Substitutions in a minibinder against a bacterial phasin

The target, a bacterial phasin protein, posed the problem of covering a helical surface rich in aromatic and methionine side chains while accommodating the aspartates and lysines beside them. A binder had to offer nonpolar groups of suitable shape and meet charges of both signs. All structures and changes in binding described here came from computation, not experiment.

Target sequence: METAKLAKQTLAFQKTMFDNSYNAMLMVQDQSEKVLNSYLDQLPWVTEESKSSLKSSIDMAKQARDDFKKAVEDGFAKFEELIEEK

Starting binder, 94 residues: SDDDVDEVVEESIAAVLDELSSLVDEFNAAVAESNEPLSSRERAVLFFYSFFRPPARRGGGGLAAKSPLLFLLLALRFALIYMIDERRRRIRRR

In silico complex, binder last:
Amino acid sequence: METAKLAKQTLAFQKTMFDNSYNAMLMVQDQSEKVLNSYLDQLPWVTEESKSSLKSSIDMAKQARDDFKKAVEDGFAKFEELIEEK
Amino acid sequence: SDDDVDEVVEESIAAVLDELSSLVDEFNAAVAESNEPLSSRERAVLFFYSFFRPPARRGGGGLAAKSPLLFLLLALRFALIYMIDERRRRIRRR
């Protein structure tokens, strides 16, 4: 069953590439958030209300990022299940 | 060369974005037919599609030709196909 073996190898590669790419995205977003917060802390006209609103938007984006990862993982798991039944 | 690899990655990104656009249309049709609201995971996938999709084509100097973007788009493609299939299965059960 060389086709099933190739499918498993291809899926493993795609999972690894996705994990690496997702983690790179997390690192960039985390660093960008730190830089933005540091910059805004230096601006005296930026209100605490504005900073709180920005934090809420960032938290919503982080939740969406997590849900995206879970949707991808559900797809990988389903495909893995189909390969293993053969 | 690095220039050849970057060009291949950029062409691959464009091709995947075109395919993603068709998949989003297909998914939206499945949502309309199933007449069920979007789940949080479905909303997240669509949010990331719109986030990665360039709104307008400008000069080529602004394009981020990065392999991580390509693999995120390929994963997005996989998630969309699964979501379409899931929605179609719900339609058949009714």

The binder faced the target with its second and third helices. Each trial made one substitution in the parent sequence, meaning the best design up to that point.

Trial 1. R41->P replaced an arginine in binder helix 2 that lay against target K70 and A71 and formed a salt bridge with D74. Binding-wise, the variant was predicted to be impaired, and it was dropped. The complex could not be modelled reliably. Proline cannot form the salt bridge and may also have strained the helix.

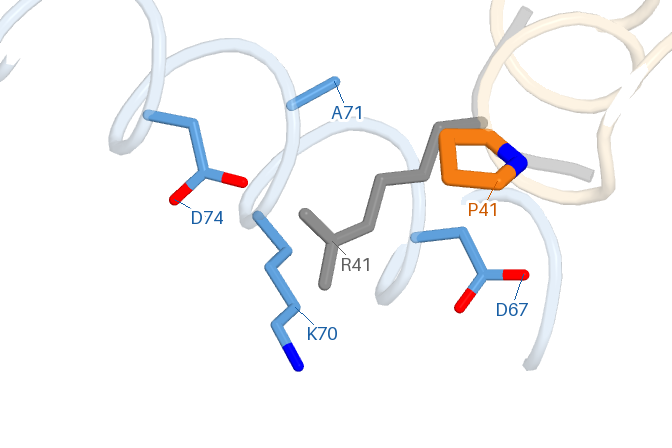
R41->P near target D67, K70, A71 and D74, with the old side chain gray, the new one orange and target residues blue. Here and below, any dashes link polar atoms that lie close in one sampled model; the description keeps to bonds found in a majority of the models.

Trial 2. A75->V enlarged an alanine in binder helix 3 that touched target F18 and V72. In simulations, the variant was predicted to bind far less favorably than the parent sequence, and it was set aside. No dependable binding arrangement emerged. Valine's extra methyl groups probably found no room where the helix approached the target.

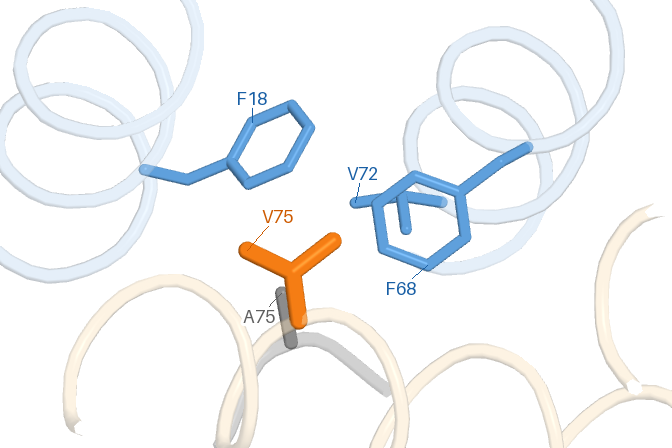
A75->V laid onto the parent sequence's pose, with target F18, F68 and V72.

Trial 3. F48->L exchanged a ring in binder helix 2 that nestled among target M25, A64, R65 and F68. The predicted result for binding was a loss relative to the parent sequence, which stayed in place. The variant's placement was uncertain. Leucine is also nonpolar, but it may have lacked the reach and flat face to span this patch.

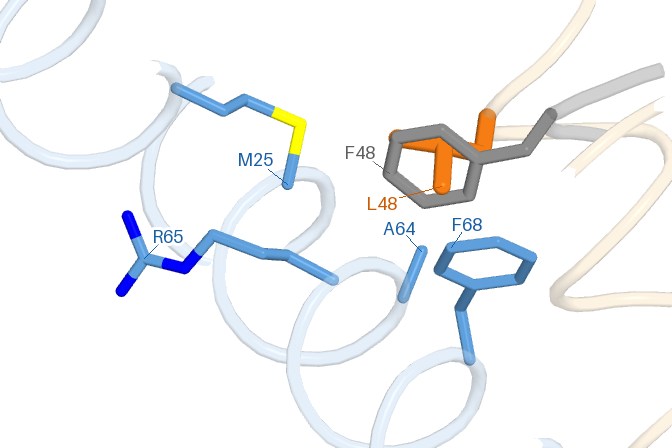
F48->L with target M25, A64, R65 and F68.

Trial 4. I81->F changed an isoleucine in binder helix 3 that had no lasting contact with the target. The computed outcome was positive for binding, and the variant became the parent sequence. The new ring rested on target F79, and binder Y82 gained contact with target D74. Phenylalanine's greater reach likely brought an unused position into aromatic packing.

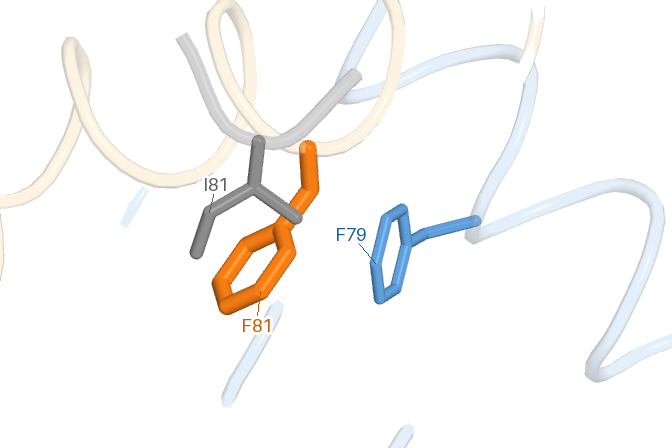
I81->F with target F79.

Trial 5. R41->A shortened the binder arginine, which now lay along target D67 and K70 while pairing with D74. Predicted binding was severely impaired, and the substitution was discarded. The model gave no trustworthy complex. Because alanine suits helices well, the loss pointed to the missing charge and long side chain more than to backbone strain.

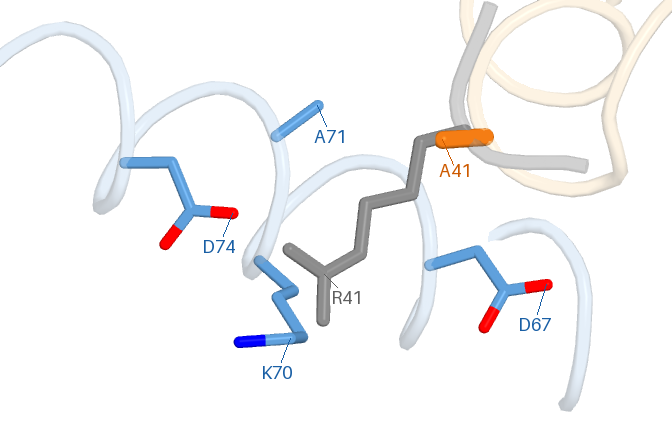
R41->A with target D67, K70, A71 and D74.

Trial 6. L76->I altered a leucine in binder helix 3 that leaned on target F68. In the simulated complex, the variant was predicted to bind more favorably than the parent sequence, which it replaced. Isoleucine touched the same residue, so the contacts did not explain the gain. Moving the branch nearer the backbone may have refined the fit against the ring.

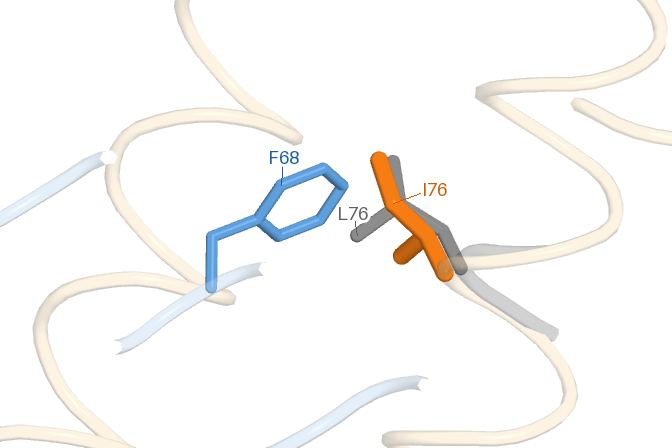
L76->I with target F68.

Trial 7. F48->L was tried in the updated binder, where the ring still met target M25, A64, R65 and F68. Binding was examined by computation, and the result was a large loss relative to the parent sequence, so F48 stayed. Again the complex was poorly defined. The substitutions at binder positions 76 and 81 had apparently not made this ring dispensable.

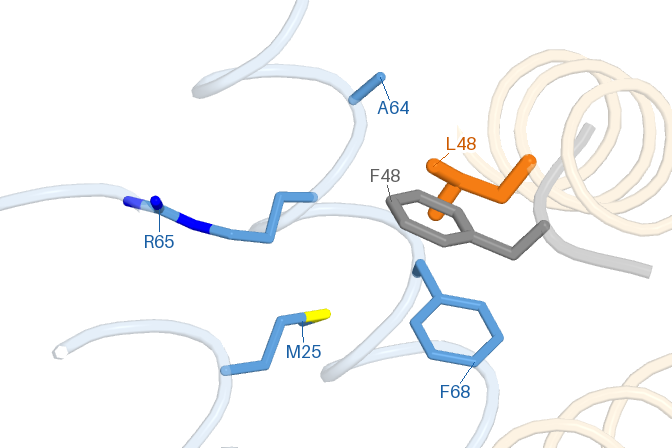
F48->L in the updated binder, with target M25, A64, R65 and F68.

Trial 8. R41->A was repeated, now alongside binder I76, removing the side chain that touched target D67 and K70 and bridged to D74. The computed outcome was strongly negative for binding, and arginine was retained. No reliable placement was found. Revised nonpolar packing elsewhere seemingly could not replace this charged anchor.

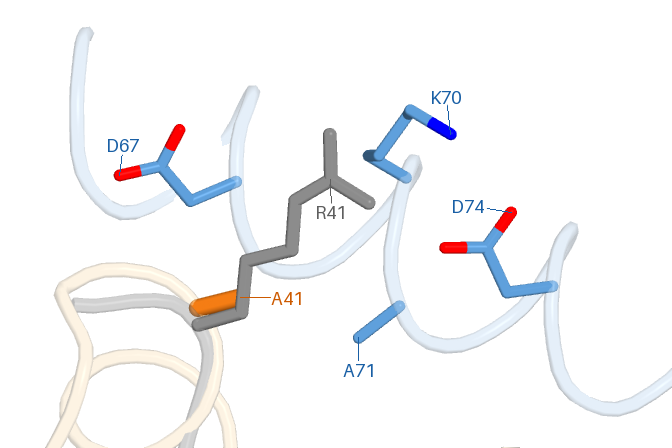
R41->A in the updated binder, with target D67, K70, A71 and D74.

Trial 9. F52->S put a small polar residue in binder helix 2, where phenylalanine had rested against target M25. In terms of predicted binding, the variant was impaired and was not kept. Serine made no persistent contact with the target. Methionine packs well against aromatic rings, and a short hydroxyl side chain probably left it less covered.

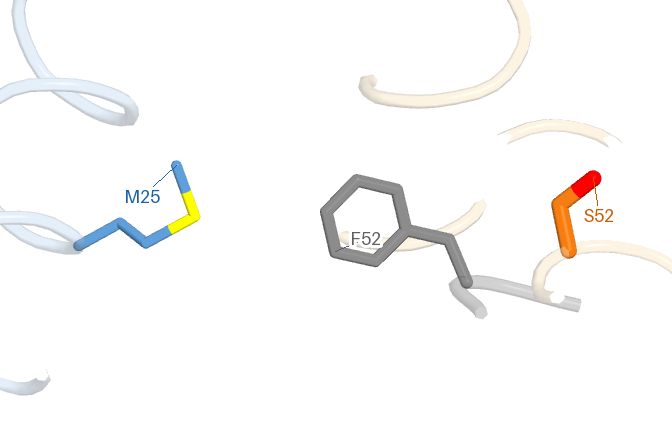
F52->S with target M25.

Trial 10. F52->I placed a branched nonpolar residue at the same binder position facing target M25. From simulations, the variant was expected to bind less favorably than the parent sequence, which was retained. Isoleucine did not hold on to the target, and binder F48 lost its contacts with target M25 and A64. Hydrophobicity alone thus seemed insufficient, and the ring may also have helped position F48.

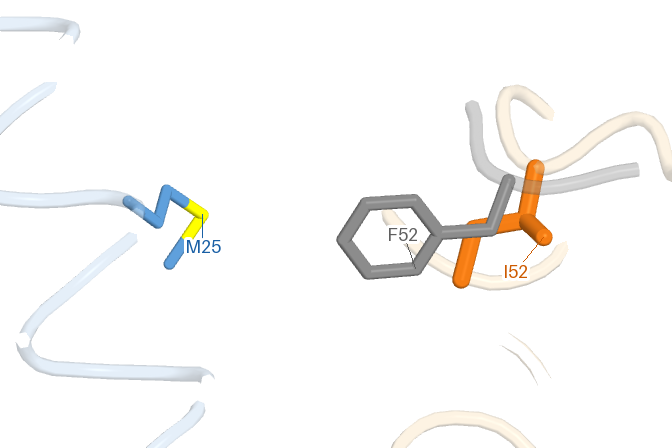
F52->I with target M25.

Trial 11. F48->G removed the binder side chain that spanned target M25, A64, R65 and F68. The prediction for binding was a large loss relative to the parent sequence, and the variant was dropped. Its position on the target was unresolved. Glycine presumably left the patch unfilled and may have loosened the helix. Together with the leucine results, this suggested a need for the full ring.

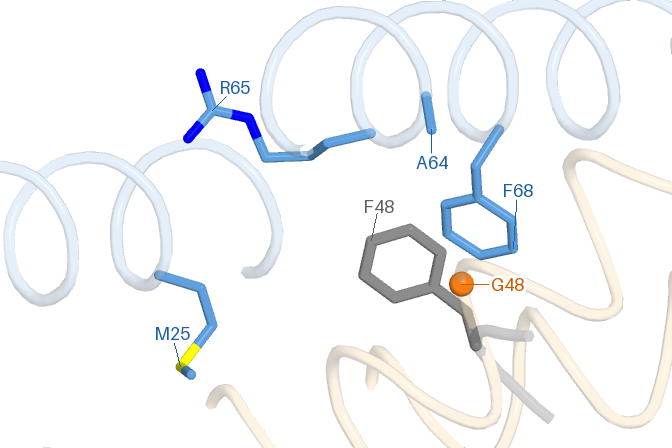
F48->G with target M25, A64, R65 and F68.

Trial 12. A75->L introduced a longer side chain where the binder alanine met target F18 and V72. The computed outcome was sharply negative for binding, leaving the parent sequence unchanged. No convincing complex formed in the model. Leucine branches farther from the backbone than valine, so their shared result implicated bulk more than branching.

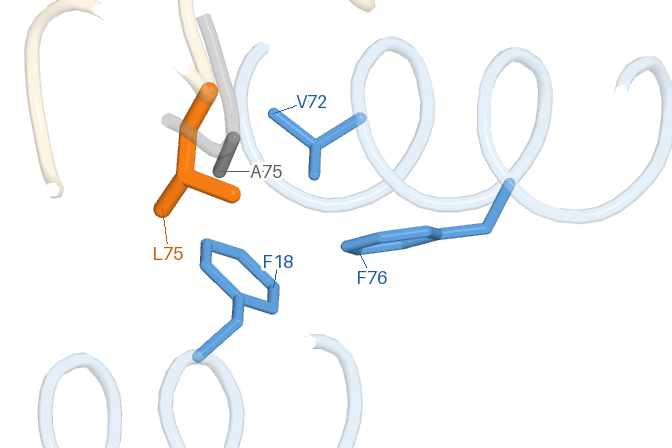
A75->L with target F18, V72 and F76.

Trial 13. Y82->N replaced a tyrosine in binder helix 3 that touched target D74, G75 and K78. Binding was predicted to be improved, and the variant became the parent sequence. Asparagine kept the contacts with G75 and K78 but not D74. No added contact accounted for the gain, though a compact polar group may have suited this charged rim better than a bulky ring.

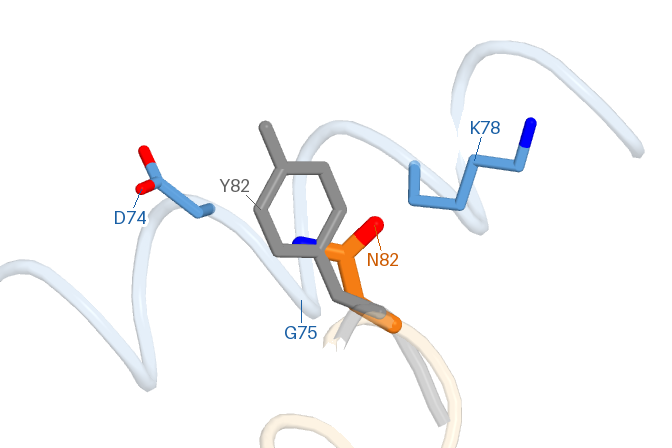
Y82->N with target D74, G75 and K78.

Trial 14. A75->G removed the binder methyl group that touched target F18 and V72. The variant was predicted to bind more favorably than the parent sequence and was carried forward. Glycine only grazed those residues, while binder L72 regained a contact with target Y22 seen in the starting design. Given the valine and leucine results, even alanine may have crowded this spot, and its removal perhaps let the helix settle more snugly.

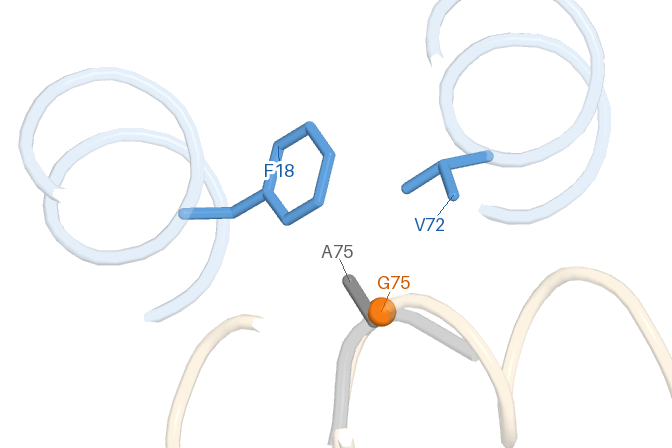
A75->G with target F18 and V72.

Trial 15. L74->I changed a leucine in binder helix 3 that did not consistently touch the target. The predicted result for binding was approximate parity with the parent sequence, so leucine stayed. Isoleucine reached target Q14, and binder R41 picked up contact with target D67. These additions apparently counted for little, perhaps because a polar glutamine offers scant nonpolar surface to bury.

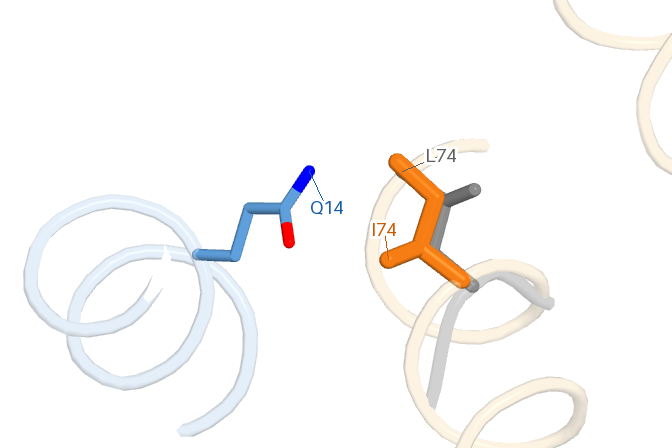
L74->I with target Q14.

Trial 16. R77->K exchanged an arginine in binder helix 3 that had no regular partner on the target. The computed outcome was essentially flat for binding, and the substitution was not adopted. Lysine likewise stayed clear of the target. Preserving the charge at a position outside the interface probably changed little.

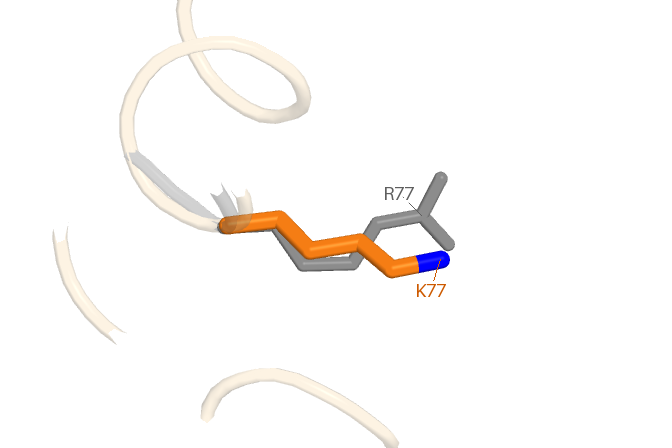
R77->K, with no target residue close enough to be drawn.

The best design came from trial 14 and carried I81->F, L76->I, Y82->N and A75->G. It was predicted to bind far better than the starting binder, with a confidently modelled interface.

Final binder: SDDDVDEVVEESIAAVLDELSSLVDEFNAAVAESNEPLSSRERAVLFFYSFFRPPARRGGGGLAAKSPLLFLLLGIRFALFNMIDERRRRIRRR

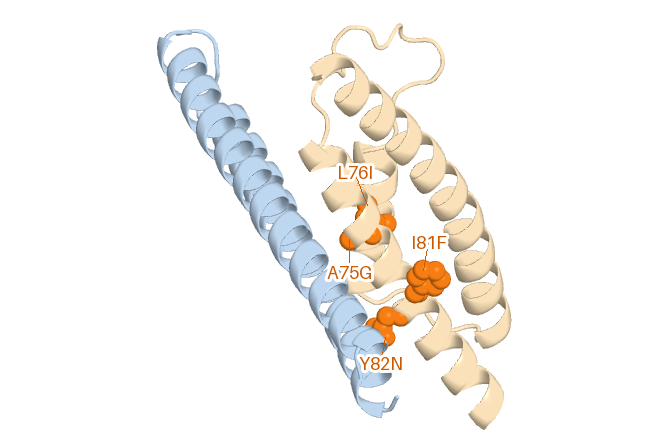
The final complex, with the target pale blue, the binder pale orange and side chains that differed from the start shown as orange spheres.

For this target, the predictions favored a well-fitted nonpolar core with polar residues at its rim. On the binder, they called for phenylalanine at 48 against target M25, A64, R65 and F68, at 52 against target M25, and at 81 against target F79. They preferred isoleucine at binder position 76, beside target F68, and glycine at 75, opposite target F18 and V72. At the rim, they favored binder R41 pairing with target D74 and a compact asparagine at binder position 82, beside target G75 and K78.

Binder A44, P68, F71, L72, F78 and A79 supplied further packing, while binder S40 hydrogen-bonded to target D67 and binder D85 paired with target K78. None of these was varied, so their preferences remained open. The substitutions the predictions advised against were those that added bulk at binder position 75, gave up the rings at 48 or 52, or removed the long, positively charged side chain at 41.